A binder for this bacterial allene oxide cyclase barrel-like domain-containing protein has a mixed surface to match. The target's strands carry hydrophobic side chains that favor burial, alongside glutamines and charged residues that need polar partners once water is displaced.

Target sequence: MQLNRLARVGVRFLVASALTLTLPAFASDDVIVLTTIADANAGTKTPVDLGQHGPSQGDIFVFDQPLLNDQHKAIGNNGGFCITVRPGVFSQCQWTLQLGDGTITVGGQEAASGPSTLPVIGTPGAYQQYDGIIVTKPLPDRTFSQIVTLRRIAR

Starting minibinder, 93 residues: SEDELEIFELEIEEFSVYLDDEETKLVSVKNARAFLEKQGDEEALNFAGHNENDGDLRQFIGLKQGDKWVLHVLNGKTMEFTPVTVELDIEVD

Predicted starting complex, target first:
């Protein structure tokens, strides 16, 4: 499969300041807060590109799970993947909250335990004019609290 | 103490990754966003964008390995990951 894996990348970067863990600093006249629960108990988690036996750097897992609202009613799907960076400590993950009229894709570091804050990296559909963060937290019942805070992007 | 996680959004001028002698683009996208994350010696790149023609999501996670990057590119139709080793010129101000 991976023959001639030479890649051309013409990337010129102009980089924004580092994000803080507090509320995003942006001019906002419209803020959306989505409180969701990803139900890992009712979903799947599939190892893909496993390295050595047991947890190791570079292990890849794909997951697909129902997404619930705070009343535990199904509102969509929560699916993506993680790559282990430090086993037992953190992974790099990307996933998409697929909601009725739009999607929210997030990506970044997810801690093995405790809360994680990741930037929103894509918002096609109803959220197209929005940007923000997600805060994730594992819960005792093997679900994940996922709170998305979005603000309208000035154009 | 503990190294703080730093997150930088990257401005993308052009981004293409090819599998087959530059005839088949693996990633060629509009409205793409990329984020560089640094913590200690670890550096990671998160990329997501939408295919120019069909609007399908195209995404990868890159992990820095020495002077090169290993990009784990997801084929959303097959759920297969293709690692691609590249050199990236990323400047952070």
């Amino acid at each position: 499969m991976q023959l001639n894996r030479l890649a051309r990348v013409g990337v010129r970067f102009l980089v924004a300041s580092a994000l803080t863990l507090t509320l995003p600093a942006f001019a906002s006249d419209d803020v959306i807060v989505l409180t969701t629960i990803a139900d890992a108990n009712a979903g799947t988690k599939t190892p893909v590109d496993l390295g050595q036996h047991g947890p190791s750097q570079g292990d890849i897992f794909v997951f697909d799970q129902p997404l619930l609202n705070d009343q535990h009613k199904a509102i969509g799907n929560n699916g993506g993947f993680c790559i282990t960076v430090r086993p037992g400590v953190f992974s790099q993950c990307q996933w998409t909250l697929q909601l009725g009229d739009g999607t929210i894709t997030v990506g970044g570091q997810e801690a093995a335990s405790g809360p994680s804050t990741l930037p929103v990296i894509g918002t096609p559909g109803a959220y197209q004019q929005y940007d923000g963060i997600i805060v994730t937290k594992p819960l005792p019942d093997r679900t994940f609290s996922q709170i998305v805070t979005l603000r309208r992007i000035a154009r | 103490s503990e190294d703080e996680l730093e997150i930088f959004e990257l401005e993308i001028e052009e981004f293409s990754v090819y599998l087959d002698d530059e005839e088949t683009k693996l990633v060629s996208v509009k409205n793409a966003r990329a984020f560089l994350e640094k913590q200690g010696d670890e550096e990671a790149l998160n990329f997501a964008g939408h295919n120019e023609n069909d609007g399908d999501l195209r995404q990868f996670i890159g992990l820095k390995q020495g002077d090169k990057w290993v990009l784990h590119v997801l084929n959303g139709k097959t759920m297969e990951f293709t690692p691609v080793t590249v050199e990236l010129d990323i400047e952070v101000d």

Binding has not been measured; every structure and effect described here comes from computational prediction. Each trial is compared with the current lead, the best design so far, beginning with the starting sequence.

## Trial 1: Phe35→Ser

Phe35→Ser, in the binder's third strand, is predicted to weaken binding. Phenylalanine rests against target Pro119 and Ile121. Serine keeps the proline contact and hydrogen-bonds to the backbone of target Gly107, but loses Ile121. Elsewhere, binder Arg33 gains hydrogen bonds, while binder Ile7 loses its backbone bond to target Leu19. The new polar contacts apparently do not repay these losses.

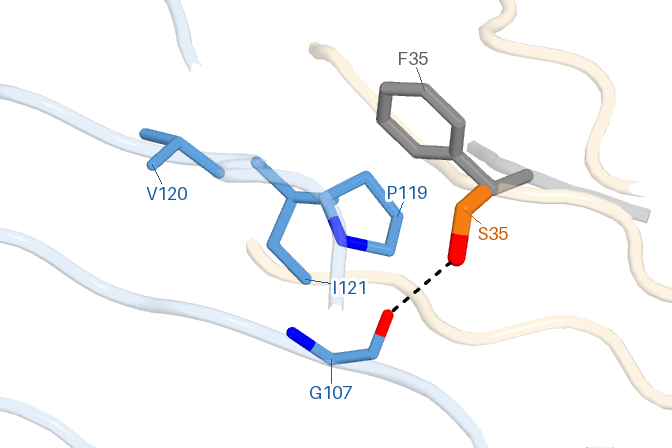
Phe35→Ser, with the old side chain in gray, the new in orange, and target Gly107, Pro119, Val120 and Ile121 in blue. Each close-up shows one of several predicted models, with close polar atoms joined by dashes; the text goes by what most predictions agree on, which may be fewer bonds.

## Trial 2: Ile7→Glu

With Ile7→Glu, in the first strand, the modelled interaction gets much weaker. Isoleucine lies against target Leu19, and their backbones share a hydrogen bond. The variant cannot be placed reliably, perhaps because a charged side chain makes a poor neighbor for leucine.

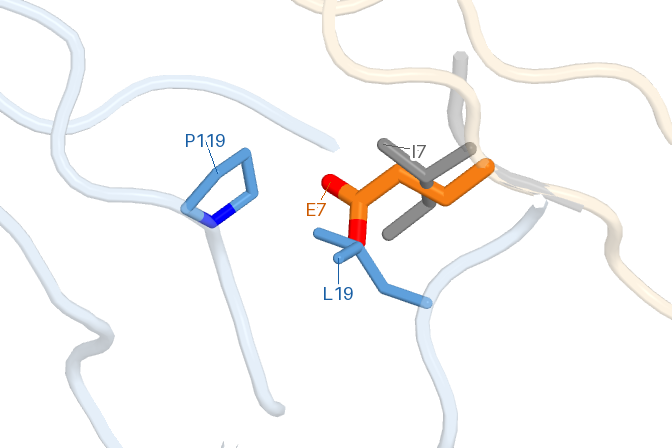
Ile7→Glu overlaid on the earlier pose, with target Leu19 and Pro119.

## Trial 3: Gln39→His

The third-strand variant Gln39→His is predicted to bind far worse. Glutamine hydrogen-bonds to target Gln109, whereas histidine leaves the binder's placement uncertain. Its ring can also form hydrogen bonds, but may not reproduce the reach and angle of the flexible amide.

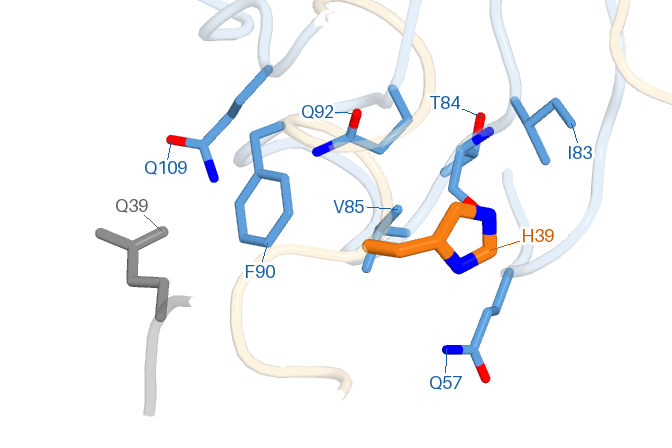
Gln39→His overlaid on the earlier pose, among target residues including Phe90, Gln92 and Gln109.

## Trial 4: His72→Ile

In the sixth strand, His72→Ile is predicted to weaken binding sharply. Histidine touches target Ile60 and Ile83. Although isoleucine might seem suited to such hydrophobic neighbors, no dependable arrangement emerges. The flat shape or polarity of histidine may matter more than added hydrophobicity.

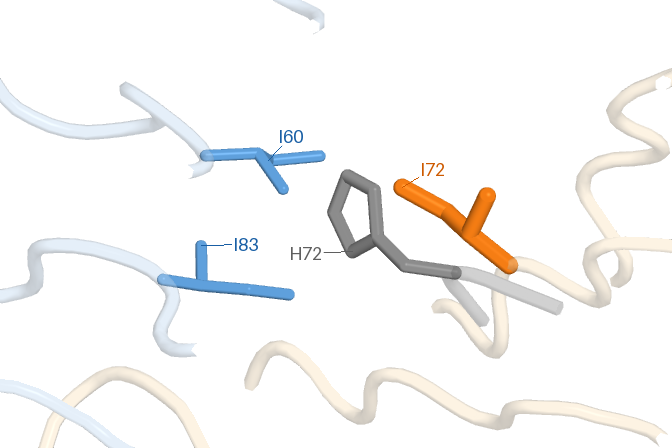
His72→Ile overlaid on the earlier pose, beside target Ile60 and Ile83.

## Trial 5: Glu22→Trp

The loop edit Glu22→Trp makes the modelled interaction much weaker. Glutamate has no consistent partner on the target, and the tryptophan variant has no trustworthy bound structure. The edit exchanges a charge for a bulky ring, but the contacts do not explain the loss.

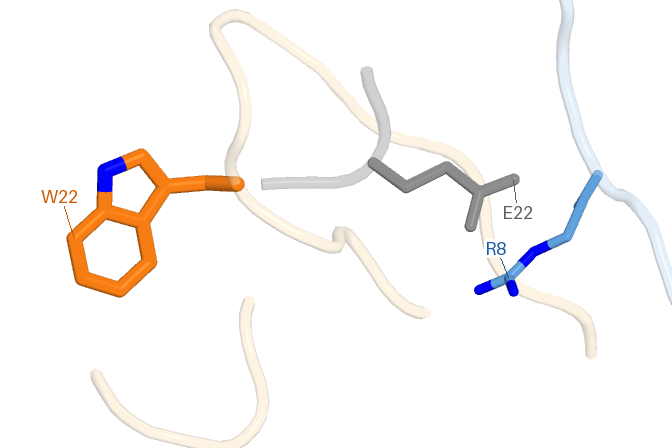
Glu22→Trp overlaid on the earlier pose, with target Arg8.

## Trial 6: Asp21→Glu

With Asp21→Glu, in the same loop, the design is predicted to bind better. The side chain keeps its charge and grows by one methylene group, and neither version engages the target consistently. The binder shifts, and its Phe15, Tyr18 and Phe81 lose contact with target Val11, Arg8 and Val62, respectively. These changes do not account for the gain. Glu21 is carried forward in the current lead.

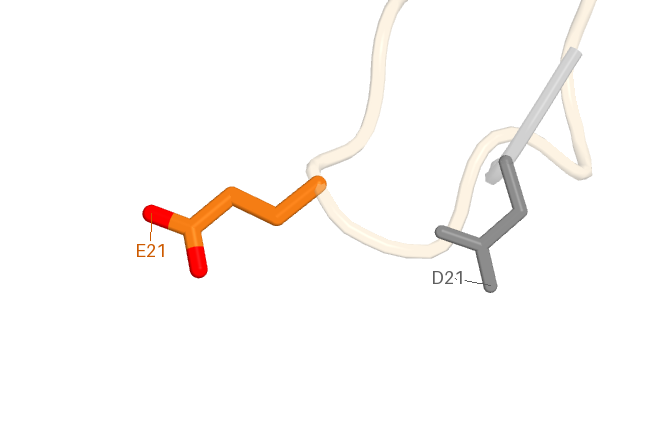
Asp21→Glu with the old binder overlaid on the new pose, and no target residue near enough to draw.

## Trial 7: Ala48→Phe

Ala48→Phe, in the fourth strand, is predicted to weaken binding greatly. Alanine only grazes target Gln94, Thr105 and Ile121, and with phenylalanine the binder finds no convincing position. Light contact need not mean spare room: the gap may admit a methyl group but not a ring.

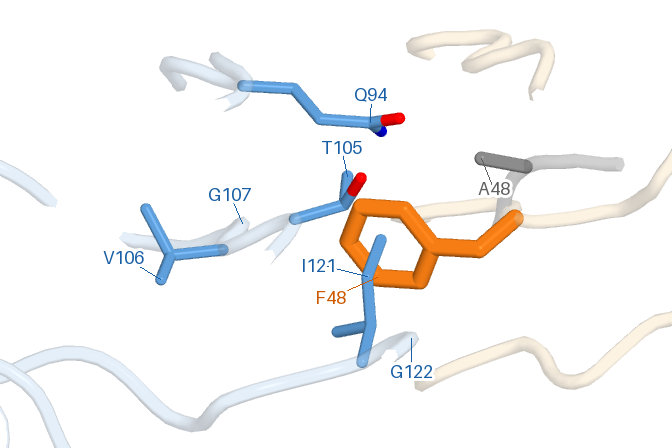
Ala48→Phe overlaid on the earlier pose, among target residues including Gln94, Thr105 and Ile121.

## Trial 8: Leu10→Gln

After Leu10→Gln, in the first strand, the modelled interaction gets far weaker. Leucine touches target Phe13 in the starting design but has no persistent contact in the current lead, and the glutamine variant's placement is unreliable. Leucine might support the binder's own fold, though the contacts cannot establish that.

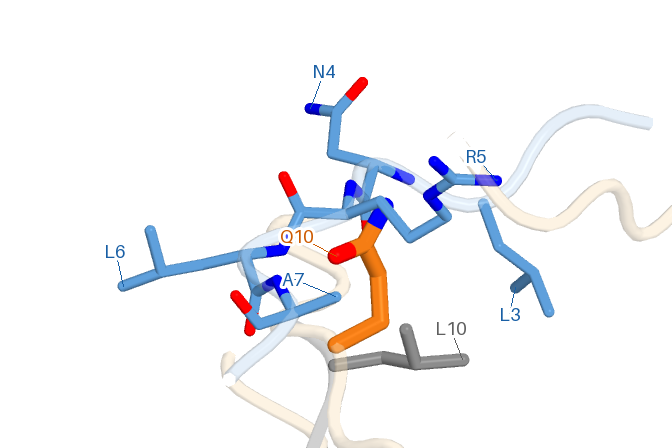
Leu10→Gln overlaid on the earlier pose, with target Leu3 through Ala7.

## Trial 9: Leu88→Phe

Leu88→Phe, in a loop near the binder's C-terminus, is predicted to strengthen binding. Neither the current lead's leucine nor the larger, aromatic phenylalanine holds a regular target contact in this comparison, so the benefit is unexplained. Phe88 joins Glu21 in the current lead.

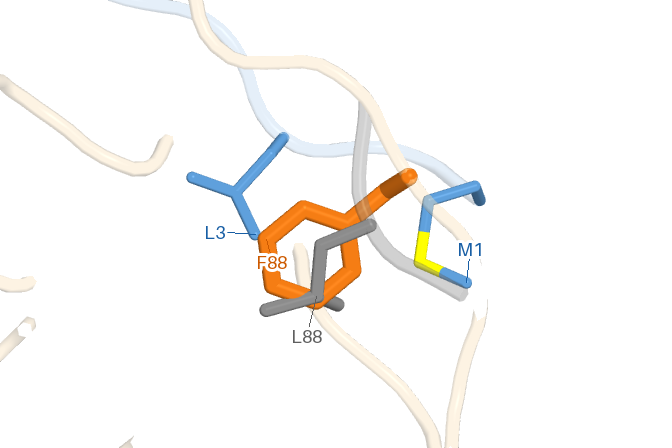
Leu88→Phe, with target Met1 and Leu3.

## Trial 10: Ala48→Val

Back in the fourth strand, the Ala48→Val variant is predicted to bind much worse. Valine loses alanine's light touch on target Gln94, Thr105 and Ile121, and the binder moves. Binder Glu42 loses its salt bridge to target Arg86, while binder Asn46 and Gln59 lose hydrogen bonds to target Gln92 and the Gln94 backbone, respectively. Together with the phenylalanine result, this suggests that extra bulk here keeps neighboring polar groups from their partners.

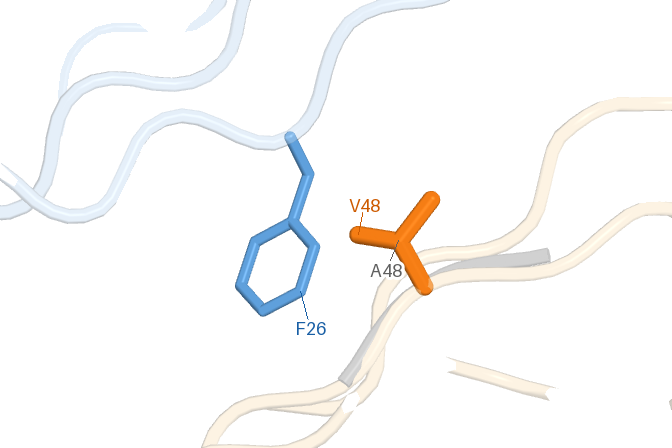
Ala48→Val with the old binder overlaid on the new pose, showing target Phe26.

## Trial 11: Phe88→Ile

The loop edit Phe88→Ile leaves the modelled interaction about as strong as before. The binder repositions, and isoleucine meets target Val9, where phenylalanine has no lasting contact. An aromatic ring therefore seems unnecessary here, but the current lead keeps Phe88.

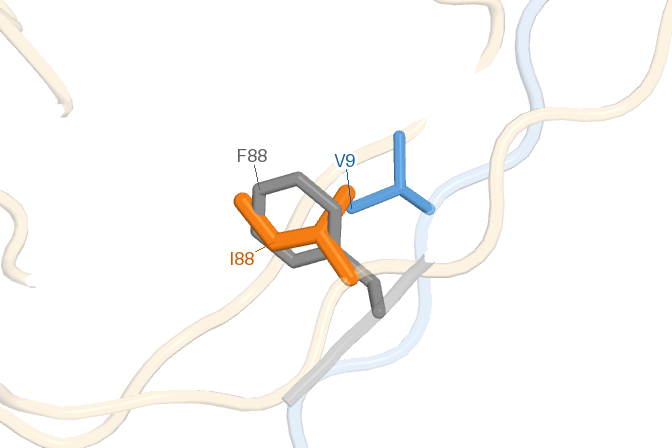
Phe88→Ile with the old binder overlaid on the new pose, beside target Val9.

## Trial 12: Glu87→Trp

Next door, Glu87→Trp makes little difference to predicted binding. Glutamate has no regular partner, while tryptophan leans on target Leu3. Contact with a potentially mobile chain end may be worth little, and Glu87 stays.

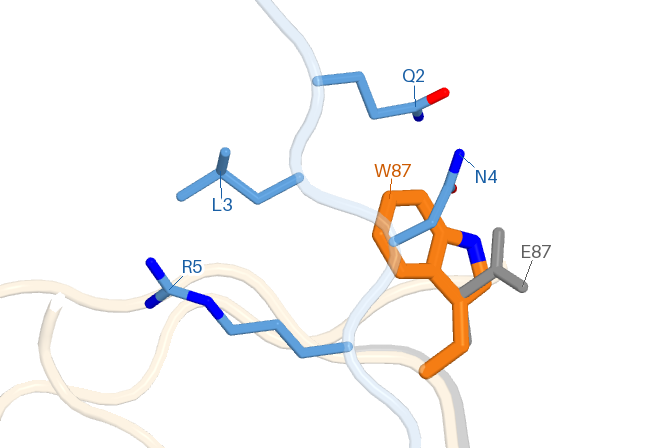
Glu87→Trp with the old binder overlaid on the new pose, showing target Gln2 through Arg5.

## Trial 13: Met79→Phe

With Met79→Phe, in the seventh strand, the design is predicted to bind about equally well. Methionine touches target Val62; phenylalanine keeps that contact and reaches target Asp64 and Gly79. Meanwhile, binder Glu42 loses contact with target Val85. The gains and the loss may cancel, and methionine is retained.

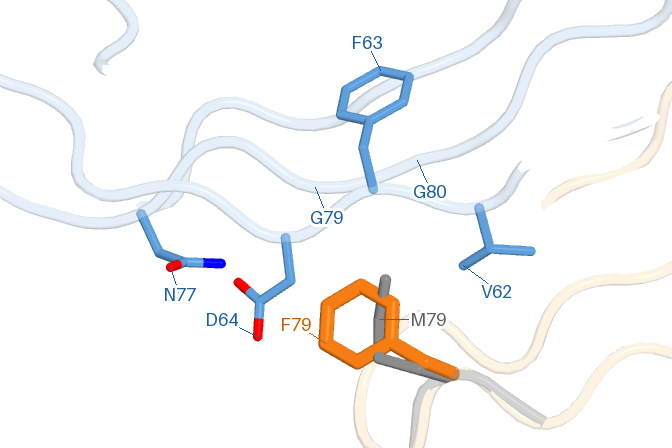
Met79→Phe with the old binder overlaid on the new pose, near target residues including Val62, Asp64 and Gly79.

## Trial 14: Glu11→Trp

Glu11→Trp, in the first strand, is predicted to weaken binding severely. Glutamate's backbone pairs with that of target Leu14 in the starting design, but it has no sustained contact in the current lead. The tryptophan variant yields no reliable complex, leaving the cause unclear.

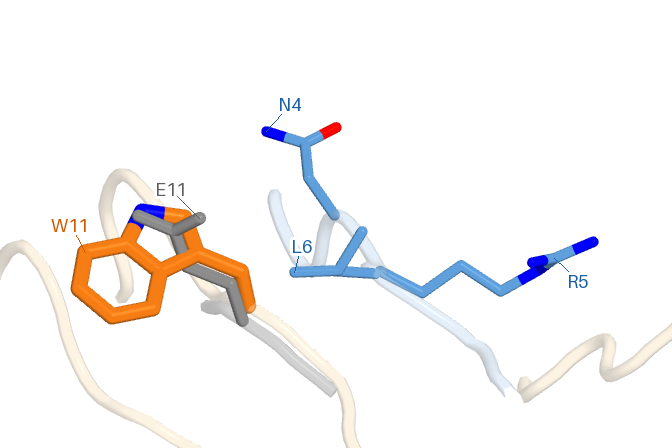
Glu11→Trp overlaid on the earlier pose, with target Asn4, Arg5 and Leu6.

## Trial 15: Glu11→Met

With Glu11→Met, the modelled interaction again gets far weaker. There is no persistent glutamate contact to lose, yet the binder's position becomes uncertain. Methionine is slender and flexible, so ring bulk cannot explain both results. Both edits remove a negative charge, which may matter to the binder's fold or its attraction to the target.

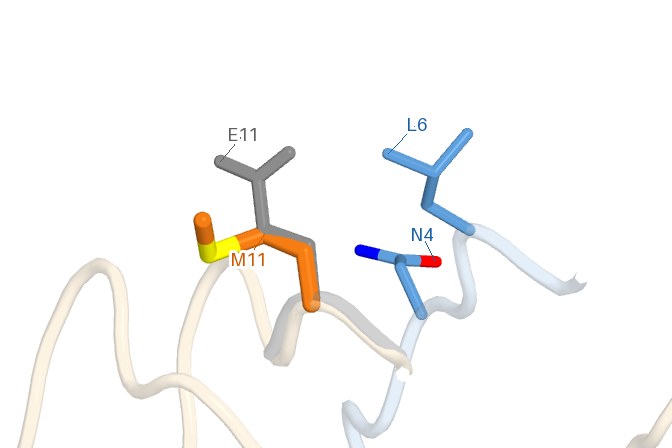
Glu11→Met overlaid on the earlier pose, with target Asn4 and Leu6.

## Trial 16: Gly76→His/Pro83→Ala

Together, Gly76→His/Pro83→Ala are predicted to strengthen binding. In a loop where glycine makes no consistent contact, histidine settles against target Gly79 and Thr96. In the seventh strand, proline brushes target Leu50, while alanine has no regular partner. The pose changes: binder Glu14 gains a salt bridge to target Arg12, and binder Phe81 replaces binder Met79 against target Val62.

Histidine may supply useful packing, and alanine restores a backbone NH that could suit the strand. Neither edit is tested alone, so the credit cannot be divided. Both are kept.

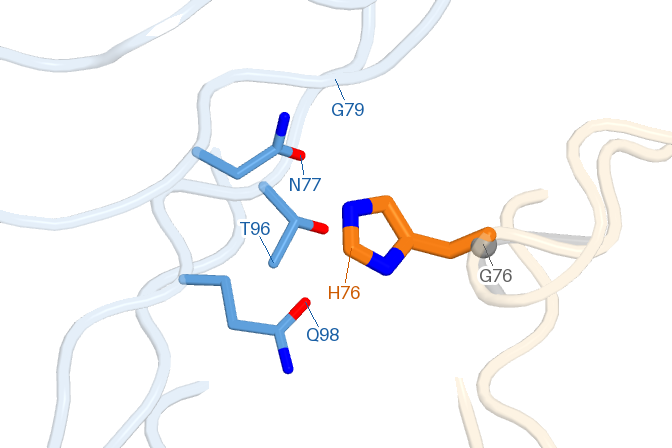
Gly76→His with the old binder overlaid on the new pose, showing target Asn77, Gly79, Thr96 and Gln98.

## The resulting design

The best design overall carries Asp21→Glu/Gly76→His/Pro83→Ala/Leu88→Phe. It is predicted to bind far better than the start, and its interface is modelled with confidence. In this complex, binder Glu21 touches target Arg5 and binder Phe88 touches target Val9, although neither contact is established when those edits first enter.

Final sequence: SEDELEIFELEIEEFSVYLDEEETKLVSVKNARAFLEKQGDEEALNFAGHNENDGDLRQFIGLKQGDKWVLHVLNHKTMEFTAVTVEFDIEVD

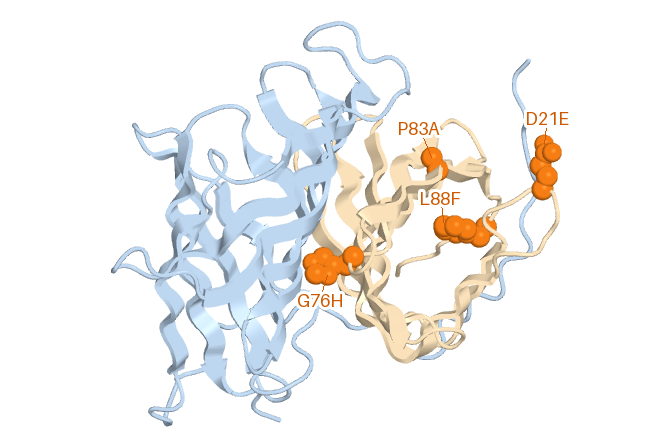
The whole final complex, with the target in pale blue, the binder in pale orange, and side chains that differ from the start as orange spheres.

## What this target wants

The predictions favor a binder whose strands match both chemistries of the site. For packing, binder Phe35 covers target Pro119 and Ile121, while binder Ile61 and His72 meet target Phe81 and Ile83. For hydrogen bonding, binder Gln39 pairs with target Gln109, and binder Glu37, Asn46 and Gln59 engage the patch formed by target Gln92 and Gln94. Binder Arg33 and Glu42 form salt bridges to target Asp131 and Arg86, respectively. Of these binder positions, only 35, 39 and 72 are tested by edits; the rest are inferred from the modelled structure.

Elsewhere on the binder, the predictions favor a small alanine at 48, hydrophobic side chains at 7 and 10, phenylalanine or isoleucine at 88, glutamates at 11, 21 and 22, and His76 together with Ala83. They disfavor enlarging position 48, giving up the rings at 35 and 72 or the amide at 39, and trading the charge at 11 or 22 for a hydrophobic group. Added aromatic contact at 79 or 87 brings no clear predicted gain.